# Designing a minibinder for a polyhydroxyalkanoic acid system protein

The target is a polyhydroxyalkanoic acid system protein from Pseudomonadota.

Target sequence: MSDIHARKTHNLTLEEAKQTAQKLADQLQKEFQLDSQWQGNTLNFTRSGVKGKLDVTDKDVTVDISLGFMLKAFKGKIQAEIDKNIDKMFA

Starting binder, 94 residues: SREEKIKKLKNYISSAKNTKSALEKGKDIDAILVKLIFLAPIADRVGVSAKEVGDGIKKAIKLEKISRKALIKHLDKFIDKIISKAEKALKKLQ

The site spans helices and loops of the target. It combines hydrophobic residues (F32, V50, M70, L71, F74, I78) with charged ones (E31, R47, K77, E81, K84) and the loop residues Q33, S48 and G49. The binder meets it mainly through helices 2 and 3.

Each candidate is compared with the parent sequence, meaning the best design so far. Below, residues belong to the binder unless marked as the target's. All structures and outcomes are predictions from a model, and none has been checked by experiment.

1. Problem: How does E64W, in helix 3, compare with the starting design? Solution: Computed binding goes down sharply. E64 forms a salt bridge with target K77, whereas the tryptophan candidate cannot be placed reliably on the target. Losing the charge pair is a plausible cause, though the added bulk may also matter.

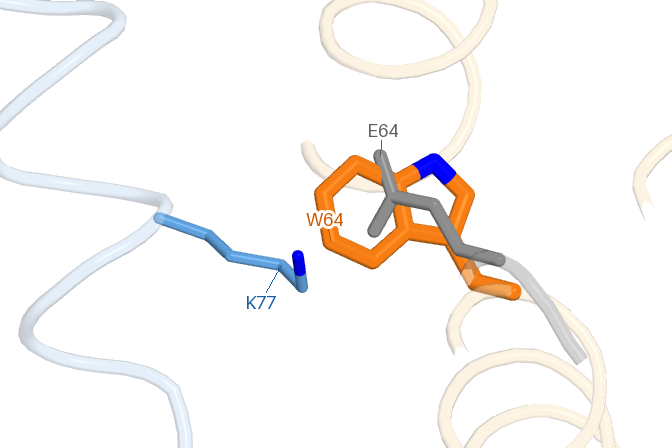
E64W beside target K77, with the old side chain in gray, the new one in orange and the target in blue. Each close-up shows one of several predicted models, with close polar atoms joined by dashes; the description keeps to bonds found in a majority of the models.

2. Problem: What does V34R do in helix 2? Solution: It is predicted to be very harmful. V34 rests against target E81, and with arginine the binding arrangement becomes uncertain. Arginine could in principle pair with that glutamate, but it is probably too large for the space valine occupies.

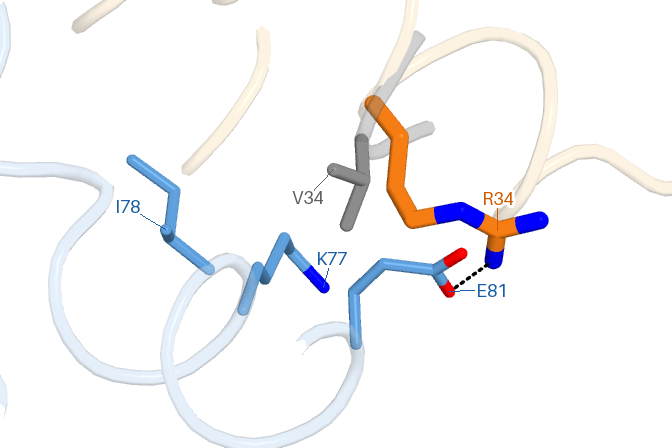
V34R with target K77, I78 and E81.

3. Problem: K35D reverses a charge in helix 2. What follows? Solution: The candidate underperforms badly in silico. K35 makes a salt bridge with target E31 and lies against target F32, while the aspartate version finds no convincing position. A short acidic side chain would be expected to repel the glutamate and offer the ring little surface.

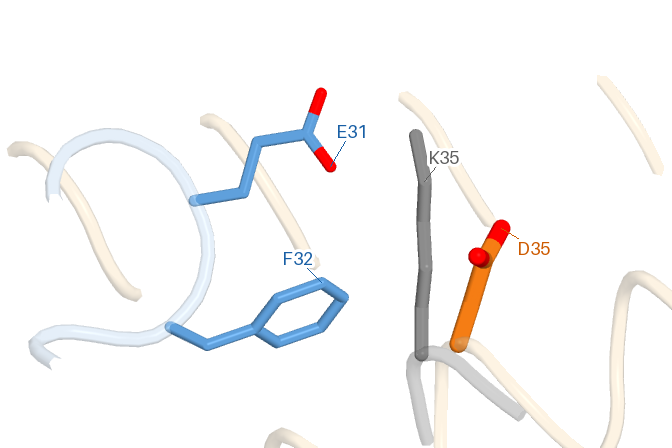
K35D with target E31 and F32.

4. Problem: How does I61T, in helix 3, fare? Solution: Computed binding is about unchanged, and the parent sequence stays. I61 touches target F74, whereas the smaller, polar threonine makes no lasting contact. That interaction appears dispensable, perhaps because I37, I57 and K58 also meet the same ring.

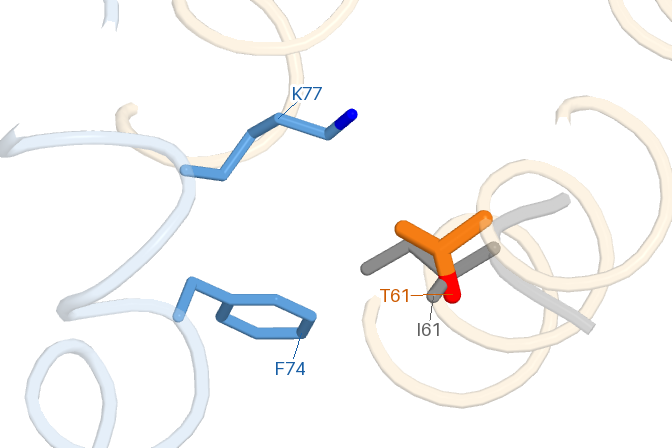
I61T near target F74 and K77.

5. Problem: What is the effect of A31T in helix 2? Solution: It is predicted to boost binding greatly. Alanine only grazes target E81. Threonine hydrogen-bonds to it and packs against target F32, which V34 now reaches too. With both a hydroxyl and a methyl group, threonine seems well matched to a spot where an acid adjoins an aromatic ring. A31T joins the parent sequence.

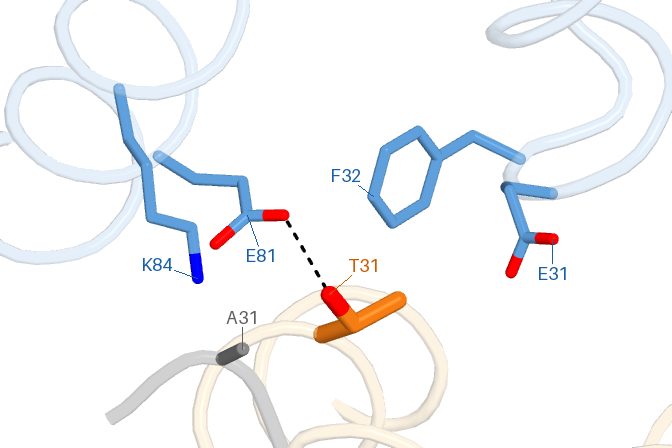
A31T with target E31, F32, E81 and K84.

6. Problem: V34I adds one carbon to a helix 2 side chain. What happens? Solution: Computed binding goes down. Isoleucine keeps valine's contacts with target F32 and E81 and extends to target K77 and I78. However, T31 loses its hydrogen bond to target E81, and I37 loses touch with target I78. The extra bulk apparently makes its contacts at the expense of its neighbors.

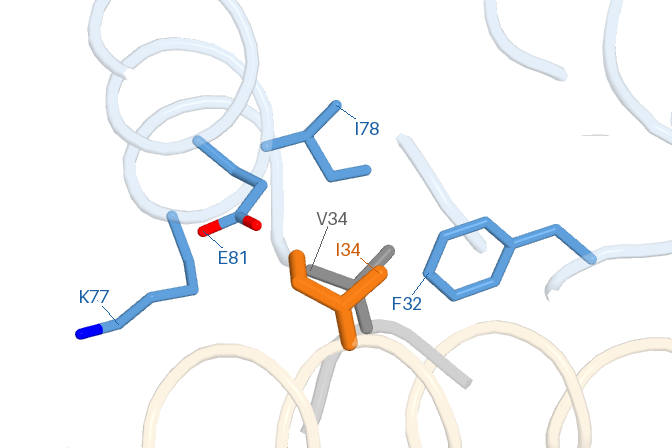
V34I among target F32, K77, I78 and E81.

7. Problem: How does F38T, in helix 2, compare with the parent sequence? Solution: It is computed to be highly unfavorable. F38 nestles among target F32, R47, V50, L71 and I78. Threonine preserves the backbone hydrogen bond to target R47 and adds another hydrogen bond to that residue, but gives up the packing. The polar gain seems a poor substitute for filling a largely hydrophobic hollow.

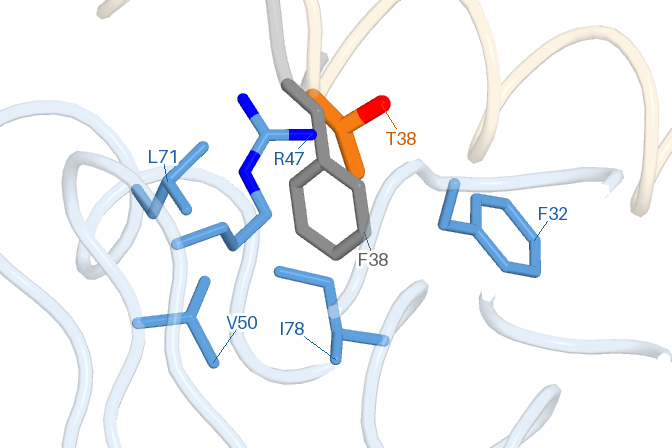
F38T with target F32, R47, V50, L71 and I78.

8. Problem: What does I61W do in helix 3? Solution: This candidate underperforms by a wide margin in silico. Tryptophan retains isoleucine's contact with target F74 and also touches target K77, so the contacts alone do not explain the result. Since threonine is tolerated here, excess size is a reasonable guess.

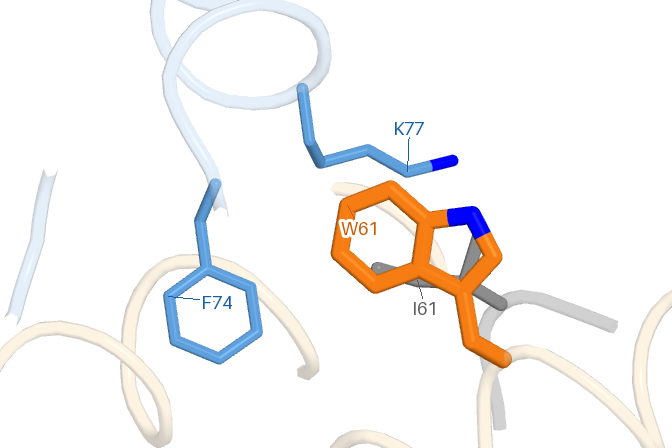
I61W near target F74 and K77.

9. Problem: D30Q replaces an acid with an amide in helix 2. How does it fare? Solution: The mutation is predicted to diminish binding severely. D30 forms a salt bridge with target K77, and with glutamine no dependable complex emerges. Glutamine can hydrogen-bond but carries no charge. Together with E64W, this suggests that the target lysine favors acidic partners.

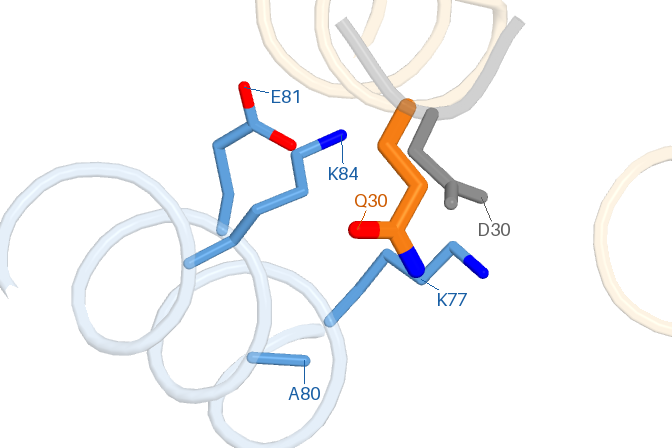
D30Q, superimposed on the parent's pose, with target K77, A80, E81 and K84.

10. Problem: What comes of I37V in helix 2? Solution: Computed binding goes down steeply. I37 lies against target F74, K77 and I78. Valine keeps only target F74 of these and picks up target L71. Elsewhere, K58 loses contact with target F74, while N11 gains a backbone hydrogen bond to target Q33. The shorter side chain may let the binder settle into a poorer fit.

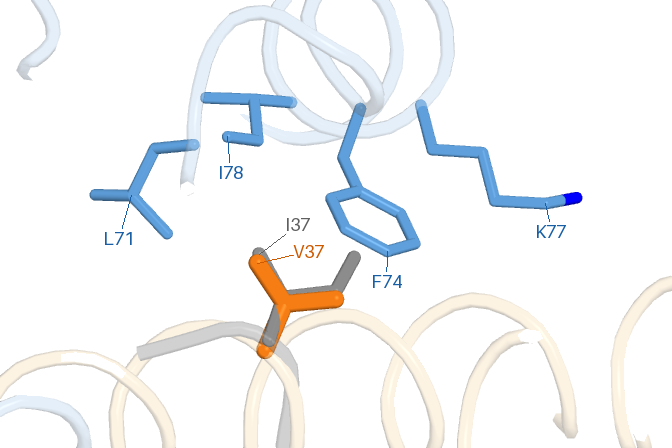
I37V with target L71, F74, K77 and I78.

11. Problem: How does D28L, in the loop before helix 2, affect the design? Solution: It is computed to be unfavorable. D28 sits near the like charge of target E81 but forms a salt bridge with target K84. Leucine removes both interactions and simply leans on that lysine. The attraction was presumably worth more than the repulsion cost.

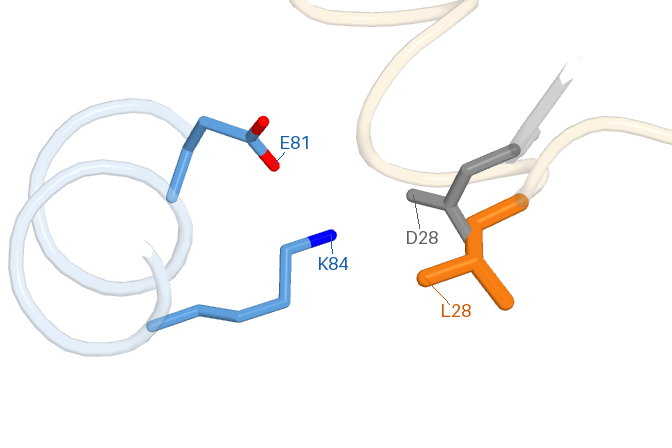
D28L beside target E81 and K84.

12. Problem: I42E puts an acid in place of a hydrophobic residue in helix 2. What follows? Solution: The candidate outperforms the parent sequence in silico. Isoleucine hardly reaches target R47 and S48, whereas glutamate forms a salt bridge with the arginine and packs against the serine. The gain likely comes from giving a nearby positive charge a partner. I42E is carried forward with A31T.

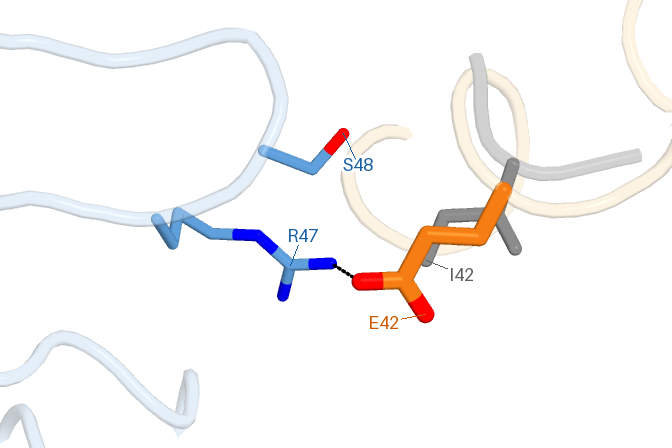
I42E beside target R47 and S48.

13. Problem: What is the result of V34W in helix 2? Solution: It is predicted to diminish binding greatly. Valine fits against target F32 and E81, but tryptophan leaves the binder's placement unresolved. Arginine, isoleucine and tryptophan differ in chemistry yet are all larger than valine, which points to a size limit.

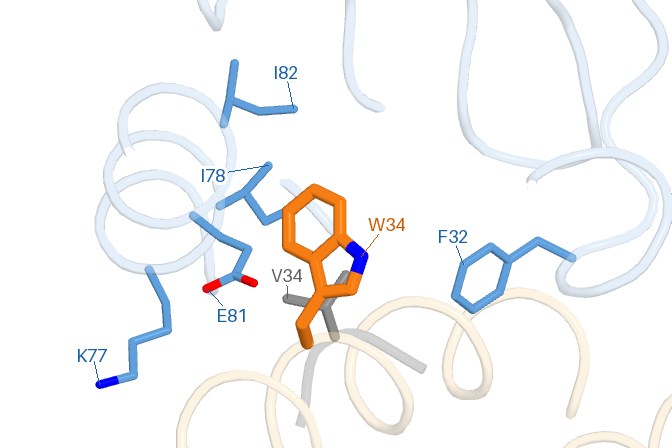
V34W among target F32, K77, I78, E81 and I82.

14. Problem: I37L exchanges one isomer for another in helix 2. How does it compare? Solution: It is computed to be strongly unfavorable. Leucine keeps the contacts with target F74 and I78 and adds target L71. P41 gains target S48 and G49, while L33 loses target K77. These changes do not obviously explain so large a drop. As with valine, the contacts rearrange, suggesting that isoleucine's exact shape helps seat the helix.

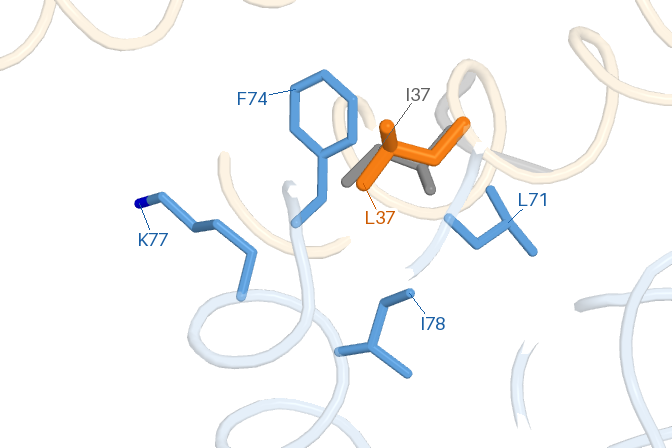
I37L with target L71, F74, K77 and I78.

15. Problem: What does T31S do in helix 2? Solution: Computed binding goes down a long way. In this parent, T31 packs against target E31 and F32 and hydrogen-bonds to target E81 and K84. Serine merely brushes target E81. K27 also loses its salt bridge with target E31, and K35 its hydrogen bond to that residue's backbone. Threonine's methyl group, which serine and alanine both lack, probably supplies packing and holds the hydroxyl in position.

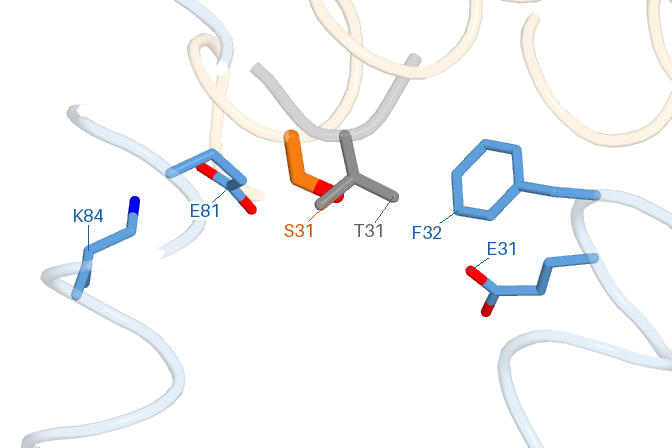
T31S with target E31, F32, E81 and K84.

16. Problem: How does F38I fare in helix 2? Solution: It underperforms in silico. Isoleucine retains the backbone hydrogen bond and the packing with target F32 and R47, but misses target V50, L71 and I78. S15 gains a hydrogen bond to target Q33, while K27, T31 and L33 lose interactions with target E31, F32 and K77, respectively. Partial filling of the hollow may explain why the penalty is milder than with threonine.

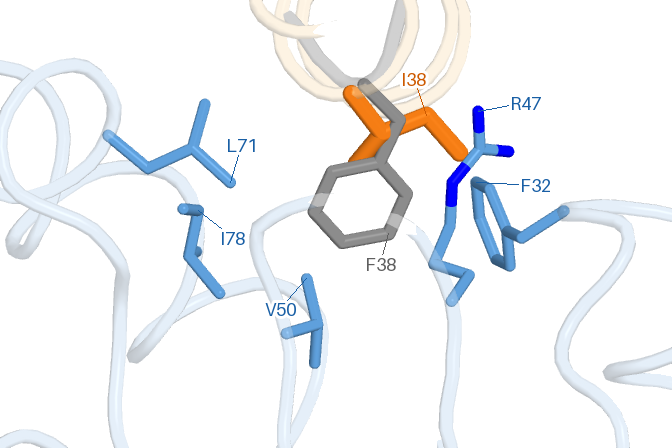
F38I with target F32, R47, V50, L71 and I78.

17. Problem: What is the effect of K35N in helix 2? Solution: The mutation is predicted to be harmful. Asparagine still touches target F32 and hydrogen-bonds to target E31, but lysine's salt bridge is gone. K27 also loses its bridge to that glutamate, and L33 its contact with target K77. A neutral residue costs less here than aspartate did, consistent with a preference for positive charge.

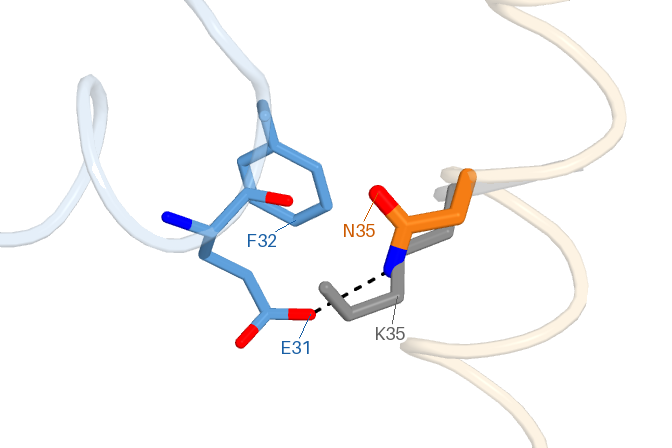
K35N with target E31 and F32.

18. Problem: How does A40I, in helix 2, compare with the parent sequence? Solution: Computed binding goes up substantially. Alanine touches only target M70, whereas isoleucine also reaches target L71 and F74. P41 gains contact with target S48, and D44 meets target M70 as A50 leaves it. The larger side chain likely covers hydrophobic surface that alanine left open. A40I is kept.

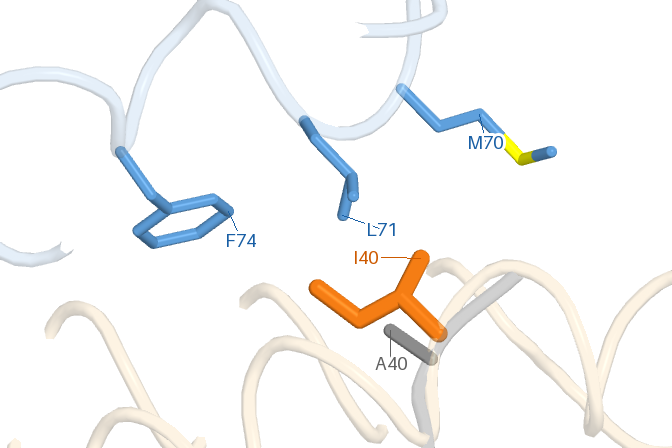
A40I with target M70, L71 and F74.

The best design overall combines A31T, I42E and A40I. It far outperforms the starting binder in silico, and its interface is predicted with confidence.

Final sequence: SREEKIKKLKNYISSAKNTKSALEKGKDIDTILVKLIFLIPEADRVGVSAKEVGDGIKKAIKLEKISRKALIKHLDKFIDKIISKAEKALKKLQ

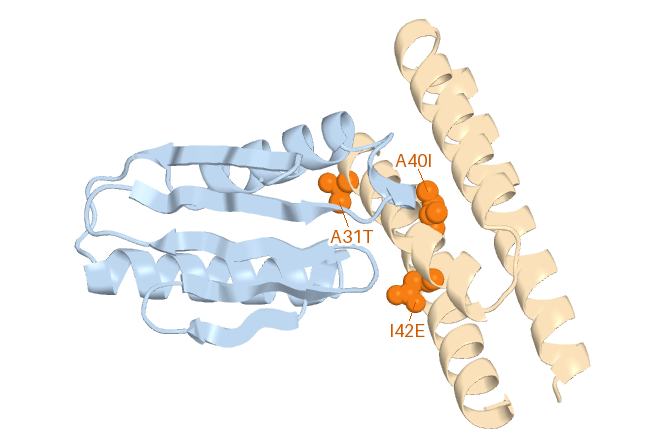
The final complex, with the target in pale blue, the binder in pale orange and the side chains changed by A31T, I42E and A40I as orange spheres.

The predictions favor a binder whose helix 2 carries the interface with closely fitted hydrophobic side chains. These are an aromatic F38 among target F32, V50, L71 and I78, isoleucine at 37 against target F74 and I78, isoleucine at 40 over target M70, L71 and F74, and a compact valine at 34. At 31 they favor threonine, which combines packing with hydrogen bonds to target E81 and K84.

Around that core, the predictions favor complementary charges: K35 for target E31, D30 and E64 for target K77, D28 for target K84, and E42 for target R47. They argue against removing or reversing those charges, enlarging 34 or 61, and shrinking 38. Even conservative substitutions at 31, 34 and 37 are expected to weaken binding, so shape appears to matter there as much as chemical class.